# Designing a minibinder for a CBS domain-containing protein

The target is a CBS domain-containing protein from Nitrospirota; the sequence below may be one domain of it. CBS domains usually work in pairs, and many bind adenosine-containing nucleotides.

Target sequence: MNARDIMIRQAHTIPPQCTIGEALRQMADLRLQAFPVVDEKKILLGTLNFWQILERAMPSYISQGDLPDVRFAPDLVQFHERLGELKPNRVTQVMNPHPPCVRPDDSVLACATLIMKTPKTVYLLPVVEGDRQLVGIISAWDVIKEIAG

The binder is a minibinder of 94 residues, built largely from helices.

Starting binder sequence: GSPAADELRDLLARLAERSDSPMIKISLRVAEEADGDPERFIDLMIEDDDGEFAMIYLLVEIPPKTLGAVFREVAARNPELVRRLARKMLEDLQ

Predicted structure:
Amino acid sequence: MNARDIMIRQAHTIPPQCTIGEALRQMADLRLQAFPVVDEKKILLGTLNFWQILERAMPSYISQGDLPDVRFAPDLVQFHERLGELKPNRVTQVMNPHPPCVRPDDSVLACATLIMKTPKTVYLLPVVEGDRQLVGIISAWDVIKEIAG
Amino acid sequence: GSPAADELRDLLARLAERSDSPMIKISLRVAEEADGDPERFIDLMIEDDDGEFAMIYLLVEIPPKTLGAVFREVAARNPELVRRLARKMLEDLQ
Repeated sequence: MNARDIMIRQAHTIPPQCTIGEALRQMADLRLQAFPVVDEKKILLGTLNFWQILERAMPSYISQGDLPDVRFAPDLVQFHERLGELKPNRVTQVMNPHPPCVRPDDSVLACATLIMKTPKTVYLLPVVEGDRQLVGIISAWDVIKEIAG
Repeated sequence: GSPAADELRDLLARLAERSDSPMIKISLRVAEEADGDPERFIDLMIEDDDGEFAMIYLLVEIPPKTLGAVFREVAARNPELVRRLARKMLEDLQ
């Protein structure tokens, strides 16, 4: 069983001109935590997830690991104000421009290995062909479910 | 009660007239149920199944002065409730 057998072909994507504010609005309205960022030719430019935005809106002492317990929630007022400063900027300023990707013929086990080896939380795995043309996405949950199955 | 909670509800009502966002509709319903009580508003947002996404939407759409006034009023009387909301948002979005 390969990536092409489990991928979602008509995934929601965002363009690089999308602002951080609009991306967050779409995440909330669609209840999605991550999007591929593609150009008008469907070339994958990166991935954006909520955590990447959160890292930029948090005070630097949290993002740099200066607090011993990073699970402590930030002051929501400070977070909201910093988010307001980020909102008008383009998603390309916070996205991962080098996300882990797979090809349609990669095995589901190869997909799982890549997810497990990635140092940050991976919500989606882009499936690309040719010169990084996006042909689908795989949720990390779908990969785990297939292996456990 | 709370002028901050009333202002938030009025703003949500105006936004709901101009947006099809399910998150605005959820937030307005919660604000109406809270009936001007800002602690109740936060408590209901914590309890709602979509509350974390609704709060993300509000953080994007509502000016910090308006929503921040609600947060500060609640934090002055019940700071743990505001911390619970923040934790729920971070846990559900990881």

The structures here are computed, and so is the direction of every change in binding; no measurement confirms either.

The target's site mixes greasy and charged surface. Its helices offer L24, A28, F50, W51, L76, V77 and F79, with R25, D29, H80, E81 and K87 among them, while R31, Q33 and Y123 sit in loops. In the starting model, helix 4 of the binder lies across much of this site, and helices 5 and 6 cover the rest. The binder's D50 forms a salt bridge with the target's R31.

Each round changes the template, the best design so far. A mutated design replaces the template only if it is predicted to bind better.

## L to K at 67, L to A at 85, L to A at 90, L to Y at 93

What happens when four leucines change together? On helix 5, L67 rests against the target's H80. On helix 6, L85 has no steady contact, L90 grazes W51 and L54, and L93 covers F50 while its backbone hydrogen-bonds to Y123.

The set is predicted to diminish binding sharply, so the template stays. The model no longer settles on a placement for the binder, leaving no new contacts to read. Losing greasy surface at several positions may be the cause, but the four mutations can't be separated.

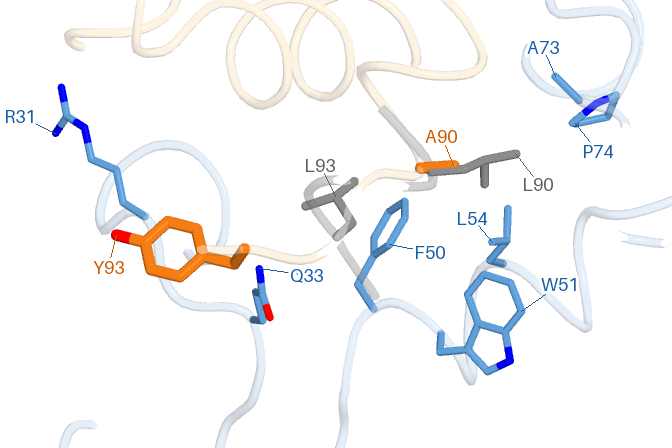
Close-up of L to Y at position 93 and L to A at position 90, with the old side chains gray, the new ones orange and target residues including F50, W51 and L54 blue; the variant is laid onto the earlier design's pose. Dashes in these pictures mark polar contacts in a single prediction; the text goes by what most predictions agree on, which may be fewer bonds.

## Q to K at position 94

Can the binder's tail carry a positive charge? Q94, in the closing loop, lies against the target's W51, and its backbone hydrogen-bonds to Y123.

Binding is predicted to be about the same, and the template is kept. K94 holds both contacts. That makes sense if the long side chain can still cover W51, since the hydrogen bond belongs to the backbone.

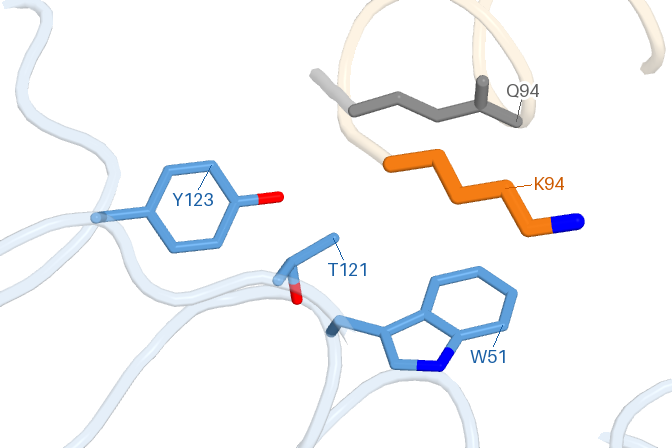
Close-up of Q to K at position 94, with the target's W51, T121 and Y123.

## F to M at 53, L to N at 58, V to E at 60, L to V at 90

How does helix 4 respond to three mutations, with a fourth on helix 6? F53 covers the target's A28 and R31, and L58 grazes H80. V60 sits against G21, L24 and K87, with a backbone hydrogen bond to K87. L90 grazes W51 and L54.

This design is expected to be a far weaker binder, and the template stands. Again no trustworthy placement emerges. Putting a charge at position 60, beside greasy L24, is a plausible problem, though the other three mutations could share the blame.

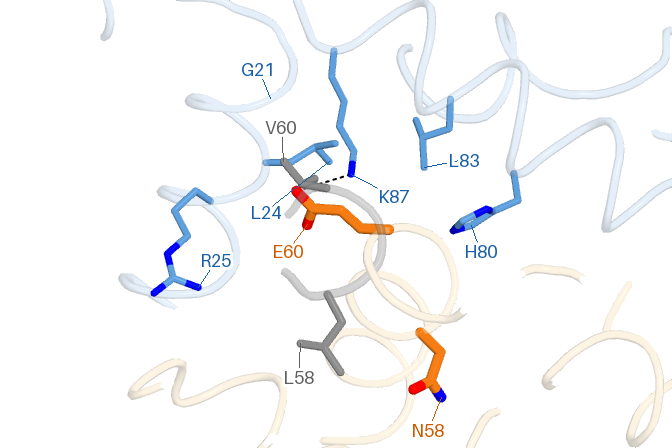
Close-up of V to E at position 60 and L to N at position 58, with target residues including G21, L24, H80 and K87.

## L to A at position 11

Can a residue that never meets the target matter? L11 sits on helix 1 with no steady target contact.

The mutation is predicted to boost binding, and A11 joins the template. Yet A11 touches nothing on the target either, and the binder's Y57 loses its contacts with A28 and D29. The contacts don't explain the gain.

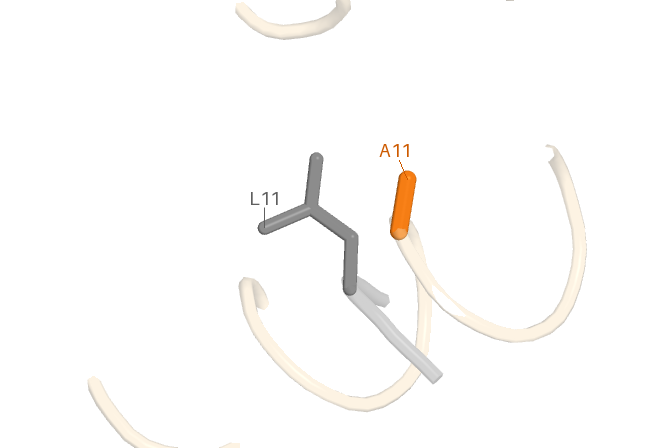
Close-up of L to A at position 11, where no target residue is close enough to be drawn.

## I to L at 56, V to I at 60, A to G at 86, L to E at 90

Are small changes of shape on helix 4 tolerated alongside two mutations on helix 6? I56 fits against the target's L24, A28 and F50, and V60 keeps its place by G21, L24 and K87. A86 grazes F72, while L90 now rests on the target's L67 and F72.

Binding is predicted to fall steeply, so the template is unchanged. The binder's placement is lost once more. E90 would set a charge against greasy residues, which may weigh heavily, but this round cannot isolate it.

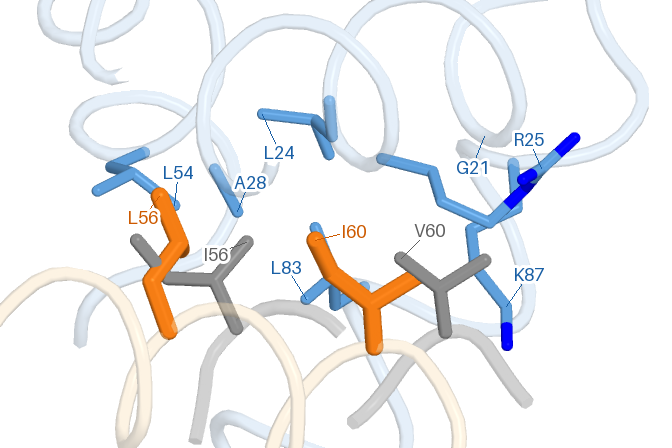
Close-up of V to I at position 60 and I to L at position 56, with target residues including G21, L24, A28 and K87.

## A to E at 11, I to L at 42, D to E at 43, R to A at 83

What do four mutations do when most lie away from the target? A11, I42 and D43 have no steady target contact; R83, on helix 6, grazes D69 and V70.

The result is expected to be a weaker binder, and the template holds. The first three positions remain out of contact, and A83 grazes P68 and D69. Elsewhere, Y57 regains A28 while L59 loses F79. These small shifts give no clear reason for the drop.

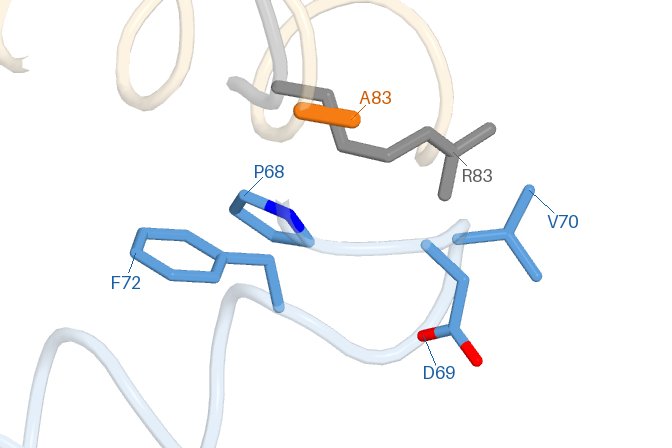
Close-up of R to A at position 83, with the target's P68, D69, V70 and F72.

## L to M at 59, L to A at 90

Does one greasy side chain serve as well as another at 59, while 90 is cut short? L59, on helix 4, covers the target's F79 and H80, with a backbone hydrogen bond to H80. L90 rests on L67 and F72.

No real change in binding is predicted, and the template remains. M59 keeps every contact of L59, whereas A90 reaches nothing steadily. New contacts from F53 to M27 and from Y57 to A28 and D29 may offset that loss.

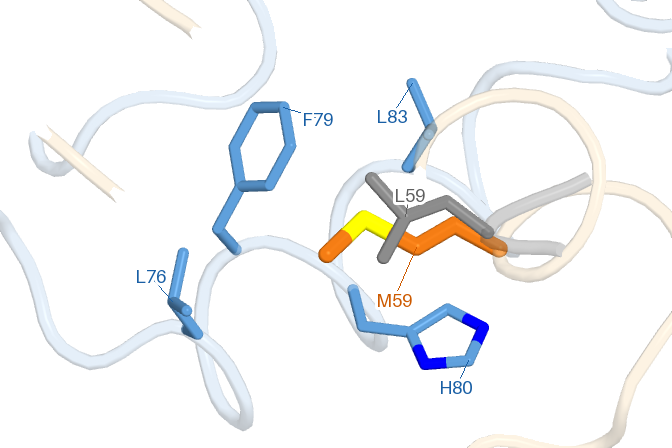
Close-up of L to M at position 59, with the target's L76, F79, H80 and L83.

## Y to F at 57, R to Q at 83

What is the tyrosine's hydroxyl worth, if position 83 changes too? Y57, on helix 4, lies against the target's R25, and R83 grazes D69 and V70.

Together the mutations are predicted to diminish binding, and the template is retained. F57 only grazes A28 and D29. Q83 does better locally, resting on V70 and hydrogen-bonding to its backbone. The weaker contact at 57 may outweigh that, though the pair was not split.

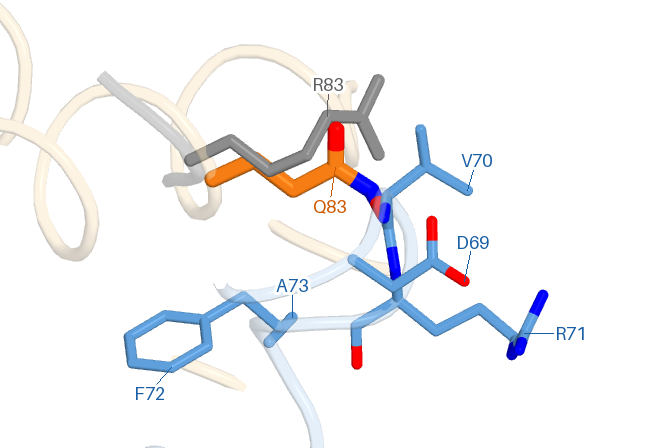
Close-up of R to Q at position 83, with target residues including D69, V70 and F72.

## Y to F at 57, V to L at 60, E to R at 61, L to I at 93

Can helix 4 take a reversed charge among other substitutions? Y57 lies against the target's R25, and E61 forms a salt bridge with that same arginine. V60 sits by G21, L24 and K87; L93 covers F50 and bonds through its backbone to Y123.

A much weaker binder is expected, so nothing carries forward. The model finds no dependable placement. R61 would face R25 with like charge, a likely penalty, but three other mutations came with it.

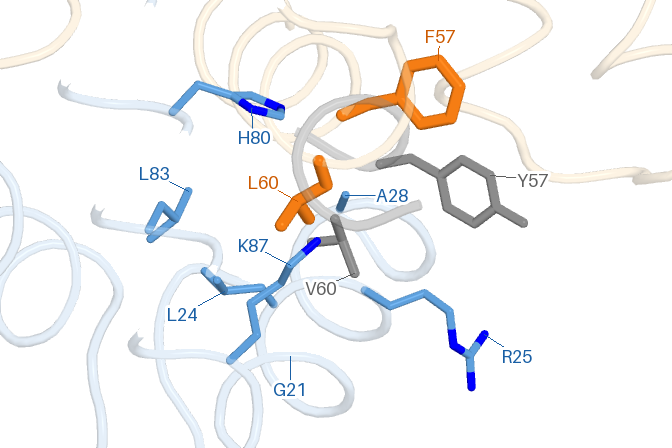
Close-up of V to L at position 60 and Y to F at position 57, with target residues including G21, L24, R25 and K87.

## L to M at 85, L to I at 90

What if two greasy residues on helix 6 are exchanged for others? L85 has no steady target contact, and L90 rests on the target's L67 and F72.

The pair is predicted to boost binding, and both mutations enter the template. M85 now reaches L76, and I90 turns to L54. The binder's R72 also gains a salt bridge with E81. The added greasy contact at L76 may help, but the two mutations share the credit.

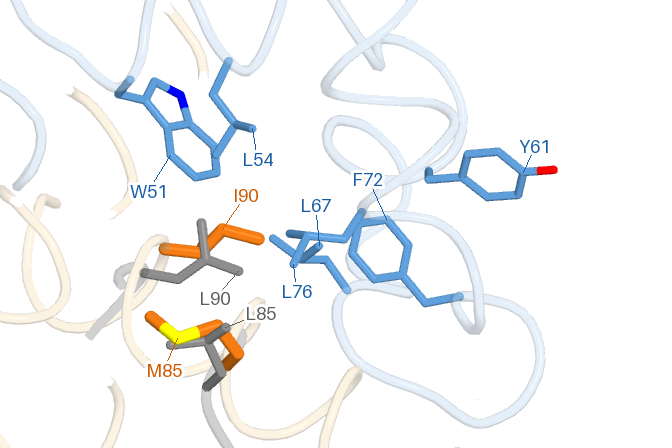
Close-up of L to I at position 90 and L to M at position 85, with target residues including L54, L67, F72 and L76.

## V to E at position 82

Can helix 6 accept an acid where it meets a leucine? V82 rests against the target's L76.

Weaker binding is predicted, and the template stays as it was. E82 still touches L76 and even hydrogen-bonds to its backbone, while V60 gains K87 and I90 loses L54. A charge held against a greasy side chain probably costs more than the new bond returns.

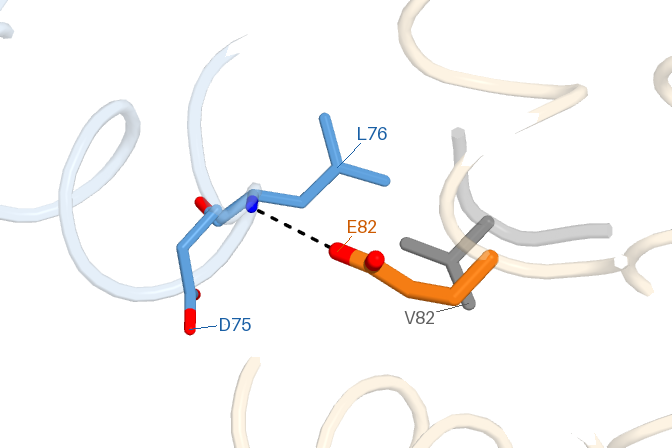
Close-up of V to E at position 82, with the target's D75 and L76.

## M to L at position 89

Does helix 6 need methionine's length here? M89 grazes the target's F50, L76 and F79.

The prediction shows no meaningful difference, so M89 is kept. L89 grazes only F50, and two contacts vanish elsewhere: M23 with R31, and R72 with E81. Both side chains are greasy and similar in size, which may be why the swap matters so little.

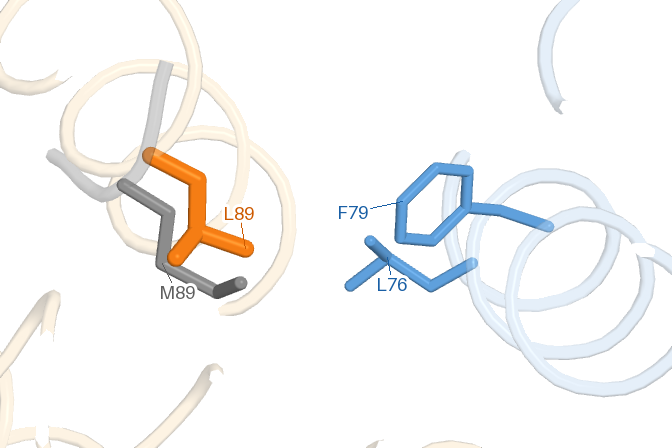
Close-up of M to L at position 89, with the target's L76 and F79.

## L to K at position 59

How does a positive charge fare in the middle of helix 4? L59 covers the target's F79 and H80, and its backbone hydrogen-bonds to H80.

This single mutation is predicted to diminish binding drastically, and the template is untouched. The binder loses its settled placement. Lysine's charge is probably ill suited to a spot against F79, where a greasy side chain can stay out of water.

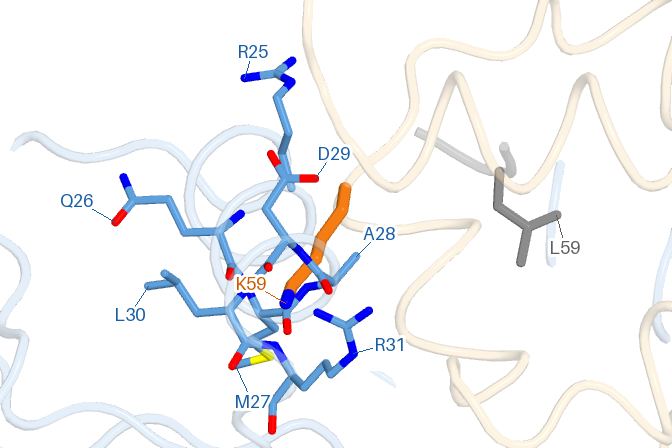
Close-up of L to K at position 59, with target residues including R25, A28, D29 and R31; the variant is laid onto the earlier design's pose.

## V to F at 60, Q to H at 94

Is there room for a large aromatic ring at 60, with a histidine in the tail? V60 lies against the target's G21 and L24 and hydrogen-bonds through its backbone to K87. Q94 covers W51, with its own backbone bond to Y123.

The double mutant is expected to bind far more weakly, and the template survives. No reliable placement is found. Phenylalanine is much bulkier than valine and may not fit, although Q94H is not ruled out as a contributor.

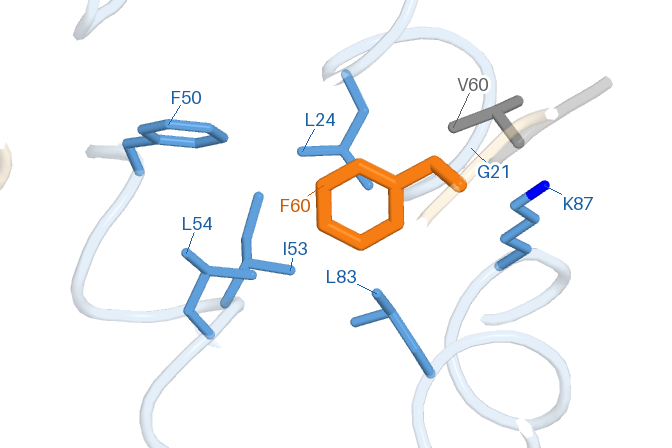
Close-up of V to F at position 60, with target residues including G21, L24, F50 and K87.

## F to Y at 53, L to M at 59, P to Q at 64, R to A at 83

Can polar groups be added at the edges of a greasy contact? F53 covers the target's M27, A28 and R31, while L59 covers F79 and H80 and bonds through its backbone to H80. P64, on helix 5, rests on H80, and R83 lies against A73.

The four together are predicted to boost binding, and all become part of the template. Y53 keeps its contacts and adds a hydrogen bond to Q33. M59 spreads over L76, F79, H80 and L83, its backbone now bonded to K87. Q64 hydrogen-bonds to H80's side chain and backbone, while A83 only grazes V70. Some contacts go, including the salt bridge from R72 to E81. New hydrogen bonds made without giving up greasy contact may explain the gain, but no one mutation can claim it.

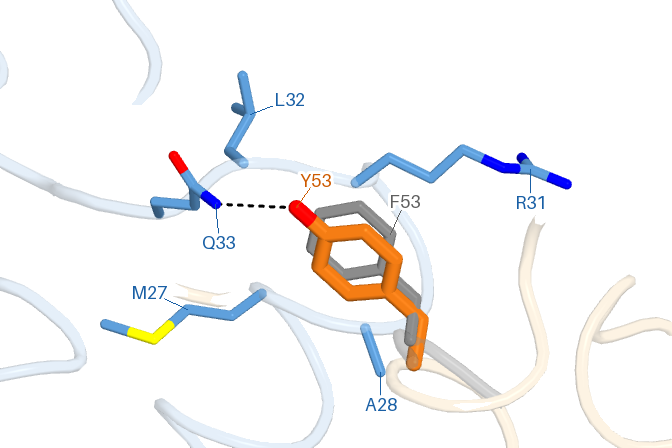
Close-up of F to Y at position 53, with target residues including M27, A28, R31 and Q33.

## L to E at 67, R to E at 87, E to T at 91, D to L at 92

What follows from redrawing the charges on helices 5 and 6? L67 rests on the target's H80, and R87 has no steady contact. E91 grazes the target's L67, and D92 grazes Q33.

Binding is predicted to drop severely, leaving the template in place. E87 does gain a salt bridge with R31, as opposite charges should. But the whole binder shifts, E67 loses H80, and M59 gives up L83 and its backbone bond to K87. The new salt bridge apparently does not repay those losses.

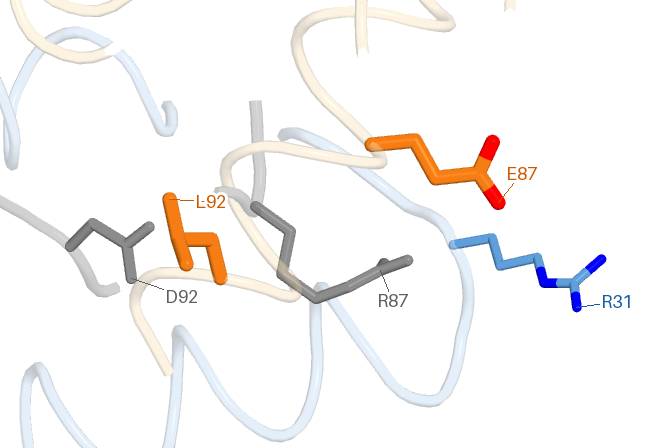
Close-up of R to E at position 87 and D to L at position 92, with the target's R31; the old binder is laid onto the new pose.

## L to F at position 93

Would an aromatic ring serve better near the end of helix 6? L93 covers the target's F50, and its backbone hydrogen-bonds to Y123.

Predicted binding is essentially level, so L93 stays in the template. F93 covers both F50 and Q33 but loses the backbone bond to Y123, and Y53 loses M27. Extra aromatic contact may roughly balance what is lost.

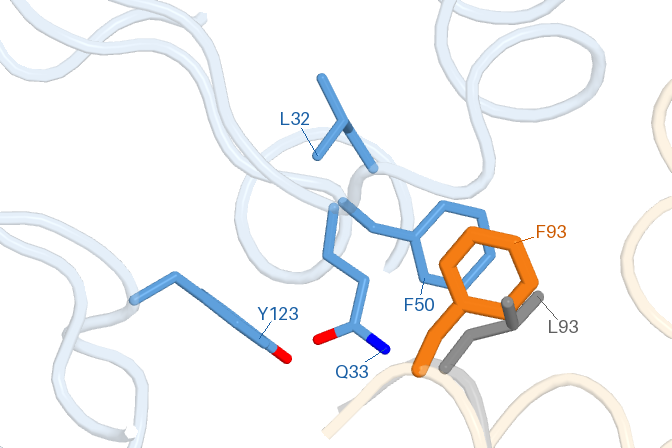
Close-up of L to F at position 93, with the target's L32, Q33, F50 and Y123.

## The best design overall

The template from the round that introduced Y53, M59, Q64 and A83 is the best design. It also carries A11, M85 and I90, and is predicted to bind far better than the start.

Final binder sequence: GSPAADELRDALARLAERSDSPMIKISLRVAEEADGDPERFIDLMIEDDDGEYAMIYLMVEIPQKTLGAVFREVAARNPELVARMARKMIEDLQ

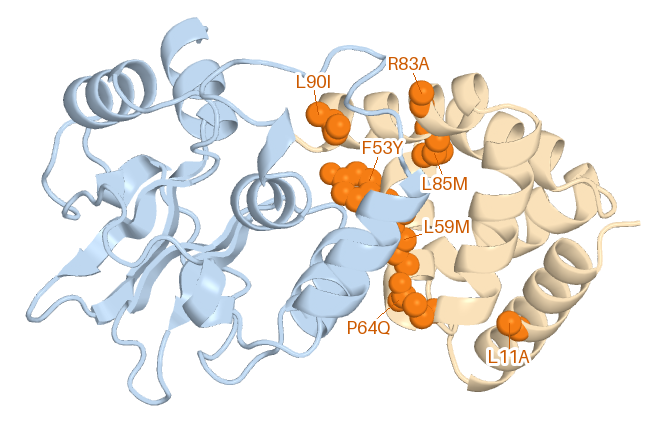
The whole final complex, with the target pale blue, the binder pale orange and the side chains that differ from the start shown as orange spheres.

## What this target wants from a binder

The predictions favor a greasy center on helix 4. Position 59 needs an uncharged, greasy side chain against F79: methionine serves, while lysine alone is ruinous. Position 60 is best left as valine beside G21 and L24. Its replacements by E, I, L and F all fall in sharply weaker designs, though always in company.

Around that center, polar groups should match their partners. Y53 can bond to Q33 and Q64 to H80, while E61 and D50 pair with R25 and R31. Tyrosine looks preferable to phenylalanine at 57, but that too was never tested alone.

Helix 6 calls for greasy residues facing L76, F50 and L54. V82 is clearly favored over glutamate, and M85 and I90 arrive together in a stronger design. There is freedom at 89, where M and L are level, at 93, where L and F are, and at 94, where Q and K are. On helix 5, leucine is the safer choice at 67, since both charged replacements appear in much weaker designs.

Above all, avoid placing charge against the greasy surface, even where it wins a new hydrogen bond or salt bridge. And don't ignore residues far from the target: alanine at 11 is predicted to help, for reasons the contacts do not reveal.